Designing a minibinder against an aminotransferase

The surface this binder covers is a patch of loops and neighbouring helices, mixing hydrophobic and charged side chains. It belongs to an aminotransferase class I/class II large domain-containing protein from a Candidatus Rokubacteria bacterium. All structures and binding outcomes here are predictions from modelled complexes, not measurements.

Target: MAGEFDRRRHAIVDGLNRIPGIRCPMPQGAFYAFPDVAGLFGRRWRGKPLRGSADVTTFLLEAARVAVVPGADFGSDRHLRLSYACGLDSIEEGLRRIGTACDGLGS

Starting binder, 69 residues: MSEEEKEIIKVLFKNYEKTGKNKSKDAEKFIEELASEYIIFDKDLVKILYKKAKEQGASTPEELLKLFQ

Computed backbone of the complex, before any changes:
């Protein structure tokens, strides 16, 4: 039980940190990771700059078929919330899709 | 459910419709199709969709979507 939880946490954190423009601290509790995605701001998708967490959320949904929760509640709009309570295979596929989609962003 | 989660659901439905892959006229099967096509990093979103479909009597994807507008 604890080993599986720890593996999922490390998989999502390590995977997110490998994506240029995303910085994810290790979660201290619960089944949520809160990556800082401000490094993606200004990057372009379909000619439009990503300007906040909602733009990043829409981008990931449409370009990667990955659904995340924007962190708009924190007053800075630079974080997402991702639950890693799903299976490890889903975490790894989601990270692959996010990475591929982010590689496709323009300047 | 937050306003952000409502917006995610709306964009998810619209995006899936654009693919032309949605074949089901049944709300619960449609949710299953979404869950198979998308990686959803939200613990409760799929469960909320099933619960809303059941509680509000939404039998089609169109009826289900209206609950989030």
């Amino acid at each position: 039980m604890a080993g599986e939880f720890d593996r999922r946490r490390h998989a999502i954190v390590d995977g997110l940190n490998r994506i240029p423009g995303i910085r994810c601290p290790m979660p201290q509790g619960a089944f949520y990771a809160f990556p800082d995605v401000a490094g993606l701001f200004g990057r372009r998708w379909r000619g439009k700059p990503l300007r906040g967490s909602a733009d990043v959320t829409t981008f990931l949904l449409e370009a990667a078929r990955v659904a995340v929760v924007p962190g708009a509640d924190f007053g800075s709009d630079r974080h997402l919330r991702l639950s890693y309570a799903c299976g490890l295979d889903s975490i790894e596929e989601g990270l692959r899709r996010i990475g591929t989609a982010c590689d496709g962003l323009g300047s | 459910m937050s306003e952000e989660e409502k917006e995610i659901i709306k964009v998810l439905f619209k995006n899936y419709e654009k693919t032309g892959k949605n074949k089901s006229k049944d709300a619960e099967k449609f949710i299953e199709e979404l869950a198979s096509e998308y990686i959803i990093f939200d613990k409760d979103l799929v469960k909320i969709l099933y619960k809303k479909a059941k509680e509000q009597g939404a039998s089609t994807p169109e009826e289900l979507l209206k609950l989030f507008q």

The binder's loop from Tyr38 to Asp42 lies along the target, with its first helix alongside. Each variant makes substitutions in the incumbent, the best binder so far, and is compared with it.

Would a variant with glutamate 4 to proline and phenylalanine 41 to asparagine be expected to outbind the starting design?

Result: Probably not; it falls short. The binder's Phe41 fills a hydrophobic pocket lined by the target's Ile12, Val66, Val68, Leu82, Cys86 and Ile91. Small, polar asparagine gives up most of that packing, a likely cost. Binder position 4 only grazes the target either way.

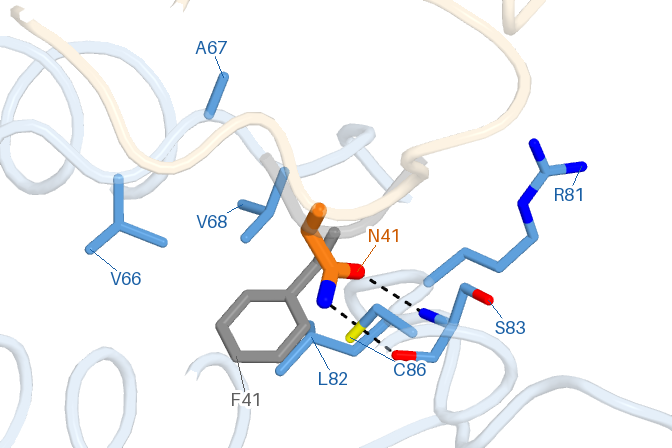
Phenylalanine 41 to asparagine near the target's Val66, Leu82 and Ser83, with the old side chain gray, the new one orange and target residues blue. In every panel, a dashed line is a polar contact in that particular model; the text follows the consensus of the predictions, so the two can differ.

Do aspartate 42 to glutamate and lysine 43 to glutamine improve the modelled fit?

Result: Yes, predicted binding improves, and this variant becomes the incumbent. Glutamate preserves the salt bridge to the target's Arg81. Glutamine still touches the target's Ala85 and adds Phe31, which may contribute.

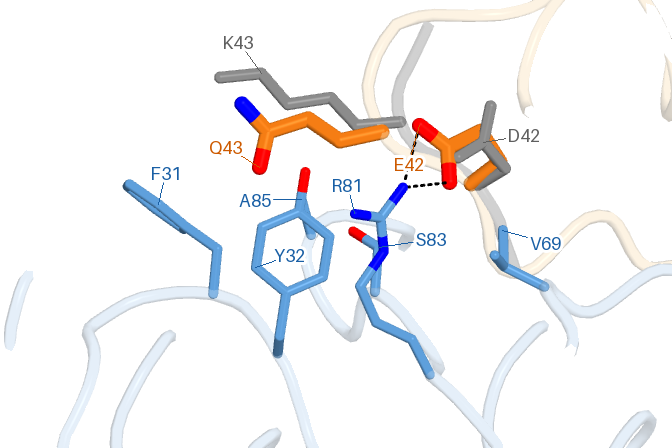
Aspartate 42 to glutamate and lysine 43 to glutamine near the target's Phe31, Arg81 and Ala85.

Is the modelled complex favoured or disfavoured by glutamate 37 to aspartate with phenylalanine 41 to leucine?

Result: Strongly disfavoured. The shorter acid loses the salt bridge to the target's Arg65. Leucine keeps the backbone hydrogen bonds to the target's Ala67 and Ser83 but no longer reaches Ile12, Cys86 or Ile91. The two losses may compound each other.

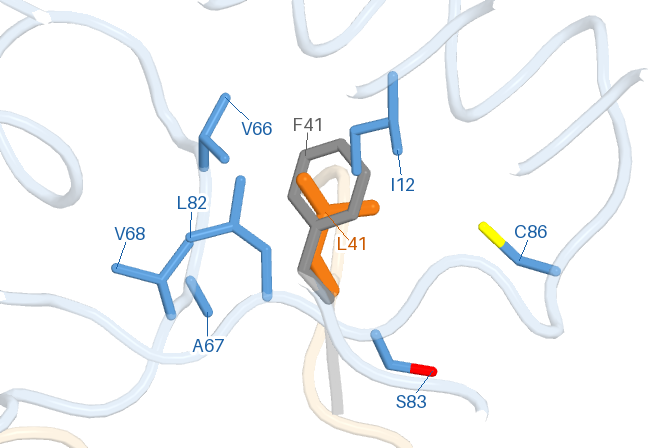
Phenylalanine 41 to leucine near the target's Ile12, Val66, Leu82 and Cys86.

Could you tell me whether glutamate 4 to serine, glutamate 37 to aspartate and glutamate 42 to aspartate raise predicted affinity?

Result: No, it holds about steady, and the incumbent stays. The binder's Ser4 gains a hydrogen bond to the target's Asp73, and its Asp37 keeps the bridge to Arg65. Its Asp42 trades the bridge to the target's Arg81 for packing against Val69. Gains and losses may cancel.

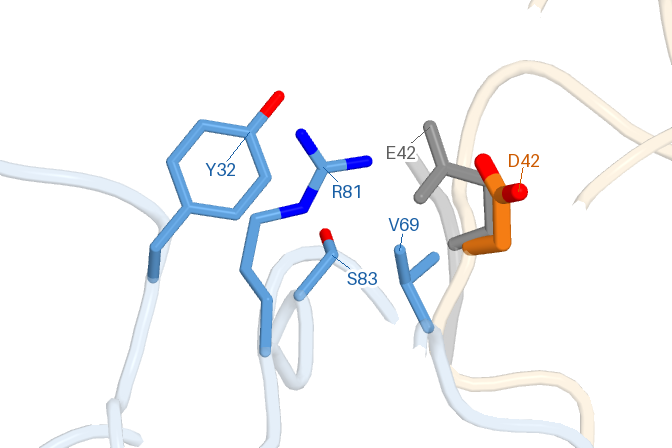
Glutamate 42 to aspartate near the target's Val69 and Arg81.

Would a variant combining leucine 12 to lysine, isoleucine 40 to leucine, phenylalanine 41 to leucine and glutamate 42 to aspartate beat the incumbent?

Result: Probably not; predicted binding is far worse. The binder's Leu12 and Ile40 both rest against the target's Ala67, a nonpolar spot where lysine's charge may be unwelcome. The variant finds no reliable placement, so its contacts cannot be read.

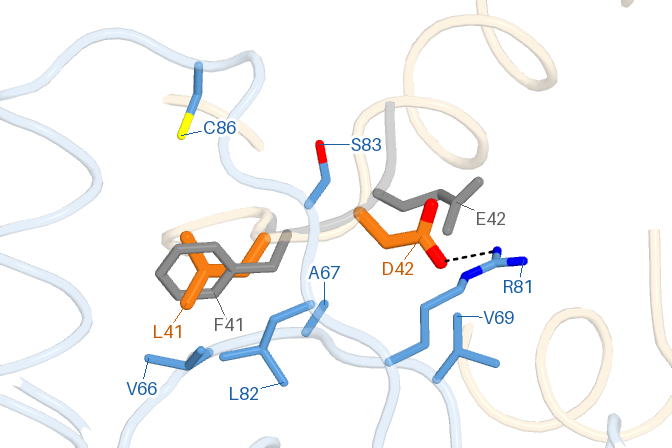
Phenylalanine 41 to leucine and glutamate 42 to aspartate near the target's Val66, Arg81 and Leu82.

Do glutamate 4 to isoleucine, leucine 12 to histidine, lysine 21 to glutamate and phenylalanine 41 to arginine improve complementarity?

Result: No, predicted binding worsens sharply. The binder's Arg41 touches only the target's Leu82 and Ser83, and its charge probably suits the hydrophobic pocket poorly. The binder also loses packing from position 12 to the target's Ala67 and from position 4 to Val69 and Asp73. Its Glu21 finds no lasting partner.

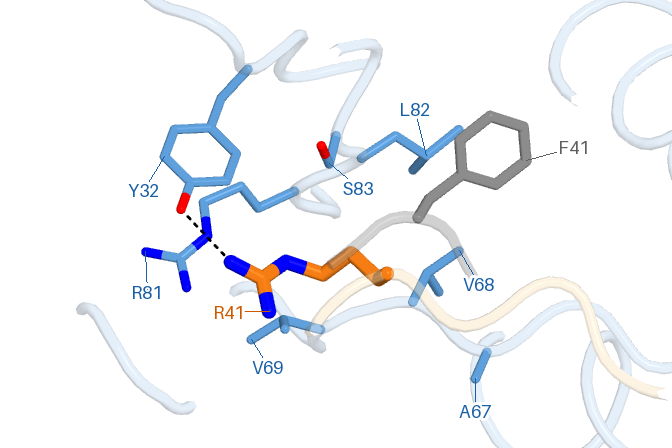
Phenylalanine 41 to arginine near the target's Leu82 and Ser83.

Is complex formation favoured by lysine 21 to tyrosine, tyrosine 38 to glutamate, phenylalanine 41 to leucine and glutamine 43 to leucine?

Result: It is predicted to be heavily disfavoured. In the incumbent, Tyr38 lies against the target's Leu61 and Arg65, and glutamate offers no comparable flat surface. That may matter, but the variant has no dependable binding position to inspect.

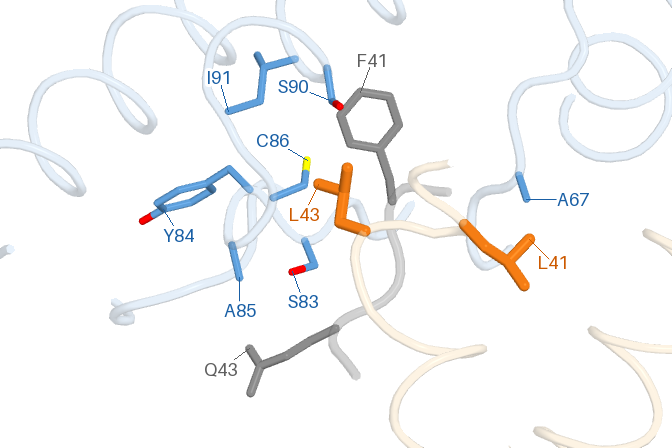
Phenylalanine 41 to leucine and glutamine 43 to leucine, overlaid on the earlier design's pose, near the target's Ala85, Cys86 and Ile91.

Do asparagine 15 to aspartate and glutamate 37 to aspartate improve affinity?

Result: No, predicted affinity drops. The binder's Asp15 still packs against the target's Leu61 but brings negative charge near Glu62. Its Asp37 loses the bridge to the target's Arg65. Together, these changes plausibly worsen the charge match.

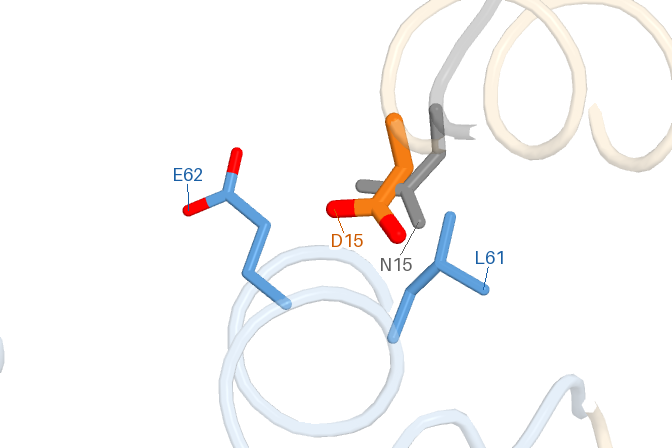
Asparagine 15 to aspartate beside the target's Leu61 and Glu62.

If a variant with valine 11 to leucine and glutamate 42 to aspartate were built, would it beat the incumbent?

Result: Most likely, yes, by prediction, and it takes over. The binder's Leu11 keeps contact with the target's Leu61 using a larger side chain. This time its Asp42 both bridges to the target's Arg81 and packs against Val69. The binder's Glu5 also pairs with that arginine, and its Ser2 hydrogen-bonds to the target's Asp73, so the benefit may be distributed.

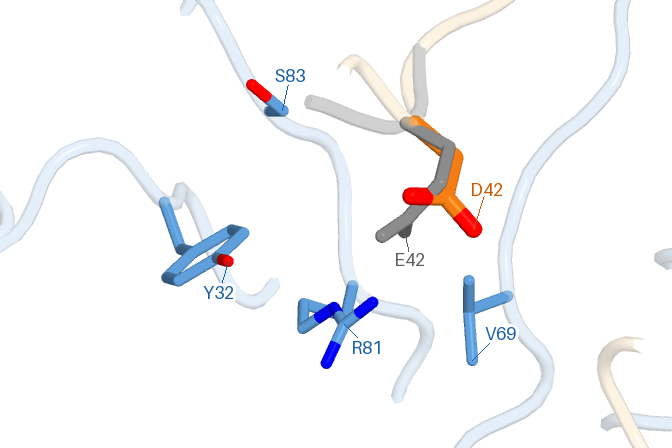
Glutamate 42 to aspartate near the target's Tyr32, Val69 and Arg81.

Do glutamate 4 to arginine and isoleucine 40 to valine improve the fit?

Result: No, predicted binding worsens. Arginine forms a salt bridge with the target's Asp73 but leaves Pro70, and the binder's Glu5 loses its bridge to the target's Arg81. Valine still touches the target's Ala67. The new charge pair apparently fails to cover the costs.

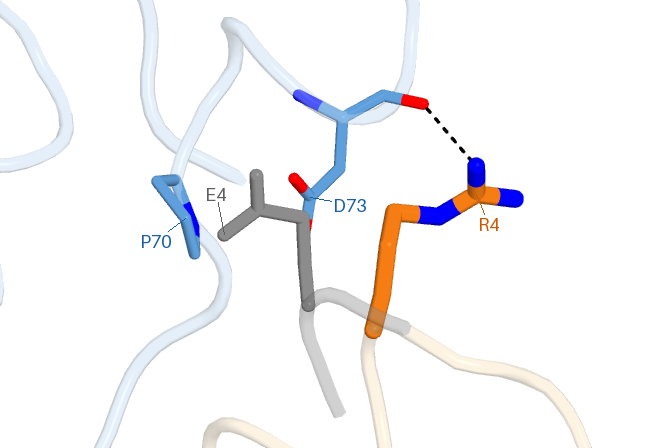
Glutamate 4 to arginine beside the target's Pro70 and Asp73.

Is the complex favoured or disfavoured by isoleucine 39 to leucine with phenylalanine 41 to tyrosine?

Result: Disfavoured, in the model. Leucine keeps its backbone bonds but loses packing against the target's Ser90 and Gly94. Tyrosine hydrogen-bonds to the backbone of the target's Ser90 while losing Ile12, Val68 and Ile91. Both may fit the surface less snugly.

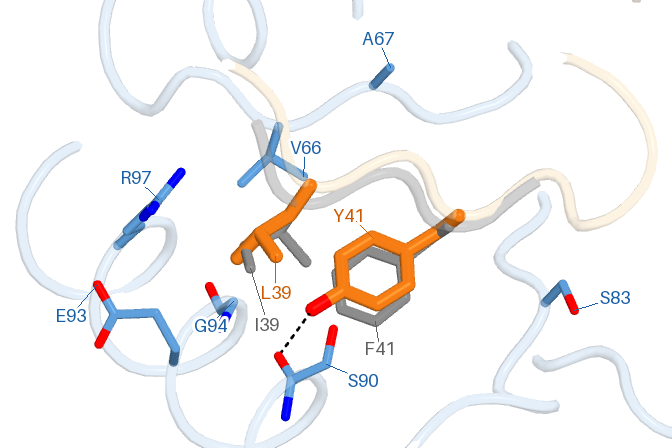
Isoleucine 39 to leucine and phenylalanine 41 to tyrosine near the target's Val66, Ser90 and Gly94.

May I ask whether serine 2 to alanine and isoleucine 40 to proline improve affinity?

Result: No, predicted affinity falls steeply. Alanine lacks the hydroxyl that bonds to the target's Asp73, and proline only brushes the target's Ala67. Proline's rigid ring may also strain the binder's loop between two residues that pair with the target's backbone.

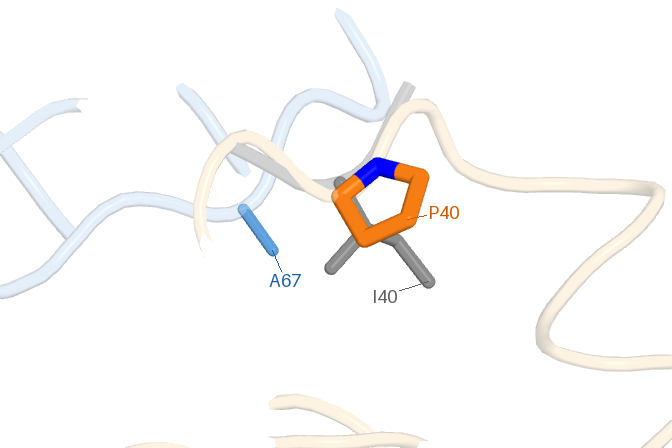
Isoleucine 40 to proline beside the target's Ala67.

Would a variant with lysine 21 to glutamine and isoleucine 39 to glycine outbind the incumbent?

Result: Probably not; its predicted binding falls far short. Glycine keeps the backbone bonds to the target's Arg65 and Ala67 but loses all packing against Ser90, Glu93, Gly94 and Arg97. Binder position 21 makes little contact before or after, so the missing isoleucine side chain is the likelier cause.

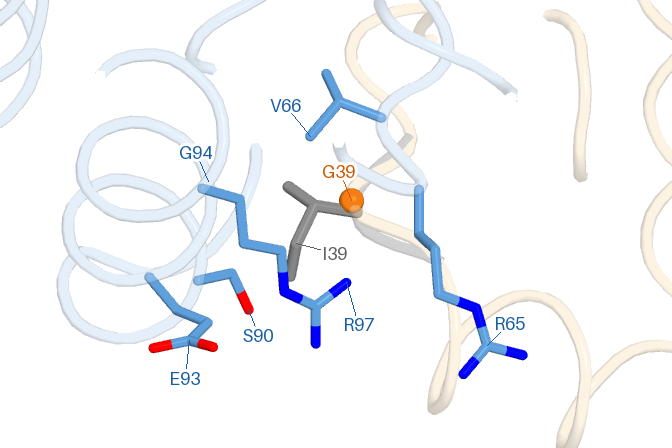
Isoleucine 39 to glycine near the target's Ser90, Glu93, Gly94 and Arg97.

Do glutamate 4 to serine, lysine 6 to arginine and phenylalanine 41 to leucine improve complementarity?

Result: Yes, predicted binding improves, giving a new incumbent. Serine hydrogen-bonds to the target's Asp73 through both side chain and backbone, replacing an acid beside an acid. Arginine makes no lasting contact. Leucine fills less of the pocket but retains the target's Val66 and Leu82 and its backbone bonds. Given its earlier showings, leucine's effect seems to depend on the accompanying substitutions.

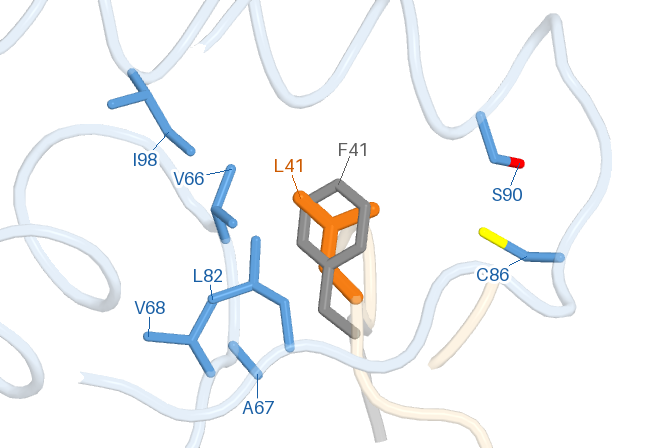
Phenylalanine 41 to leucine near the target's Val66, Ala67 and Leu82.

Is complex formation favoured or disfavoured by serine 2 to threonine with glutamate 37 to aspartate?

Result: Neither; the prediction is about level, and the incumbent remains. Threonine turns a glancing contact with the target's Asp73 into a hydrogen bond. Aspartate keeps the bridge to the target's Arg65 and adds backbone bonds to Arg65 and Arg97. These additions bring no evident gain.

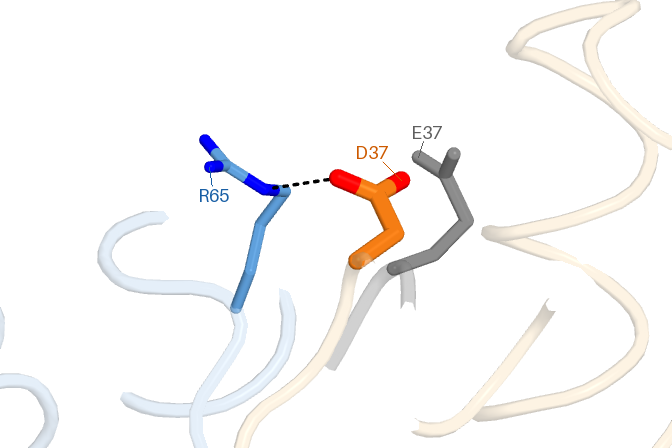
Glutamate 37 to aspartate beside the target's Arg65.

Do serine 2 to threonine, isoleucine 8 to valine, asparagine 15 to aspartate and leucine 65 to methionine raise affinity?

Result: Yes, predicted affinity improves, and all four carry forward. Threonine bonds to and packs against the target's Asp73. Valine, like isoleucine, only skims the target around Val68 and Val69, and methionine makes no lasting contact. Aspartate sits near the like-charged Glu62 of the target. The contacts do not fully explain the gain.

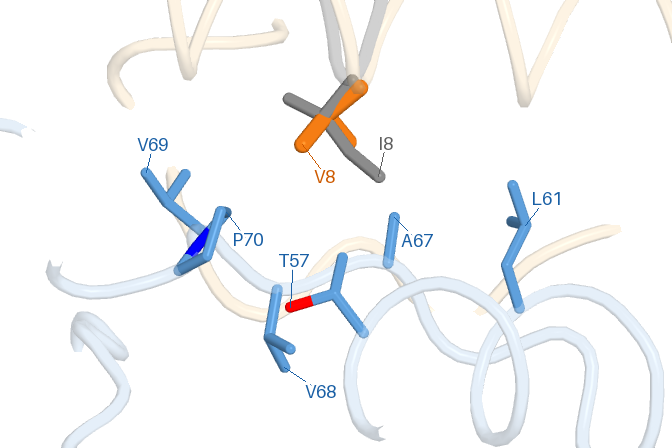
Isoleucine 8 to valine near the target's Thr57, Val68 and Val69.

Would a variant with glutamate 17 to valine and glutamate 37 to aspartate beat the incumbent?

Result: Probably not; they are predicted to be about even, so neither substitution is kept. Binder position 17 has no stable target contact either way. Aspartate holds the bridge to the target's Arg65 and adds backbone bonds, while the binder's Tyr38 loses the target's Leu61, a possible offset.

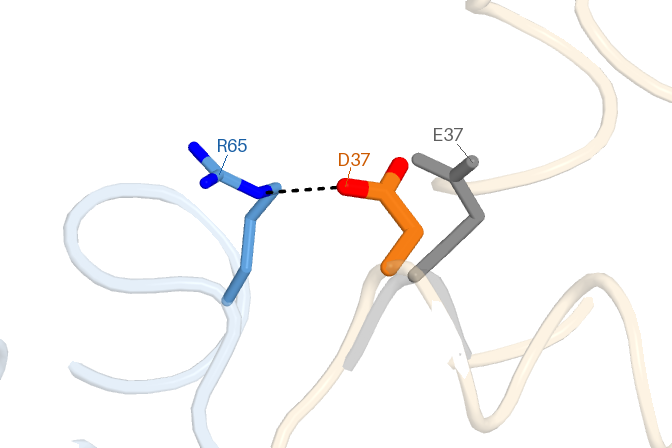
Glutamate 37 to aspartate next to the target's Arg65.

The best design is the variant that introduces Val8 and Met65 into the binder. It is predicted to bind far better than the start, with a confidently modelled interface.

Final binder: MTESEREVIKLLFKDYEKTGKNKSKDAEKFIEELASEYIILDQDLVKILYKKAKEQGASTPEELMKLFQ

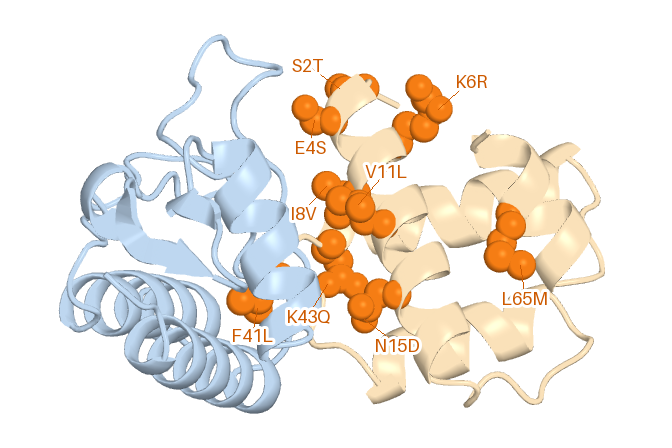
The final complex, with the target pale blue, the binder pale orange and side chains that differ from the start as orange spheres.

What does this target want from a binder? The predictions favour a loop whose positions 39 and 41 pair with the backbone of the target's Arg65, Ala67 and Ser83. They favour isoleucine at binder positions 39 and 40, tyrosine at 38, and a nonpolar side chain at 41 for the pocket at the target's Val66 and Leu82: phenylalanine or, in some combinations, leucine.

Around that core, they favour binder acids at 37 for the target's Arg65 and at 5, 42 and 44 for its Arg81. Small hydroxyl side chains at binder positions 2 and 4 suit the target's Asp73.

The predictions argue against glycine at binder position 39, proline at 40, and polar or charged side chains at 12 or 41. Aspartate at 37 never appears in an improved variant. No substitution is tested alone, so each preference is an inference from combinations.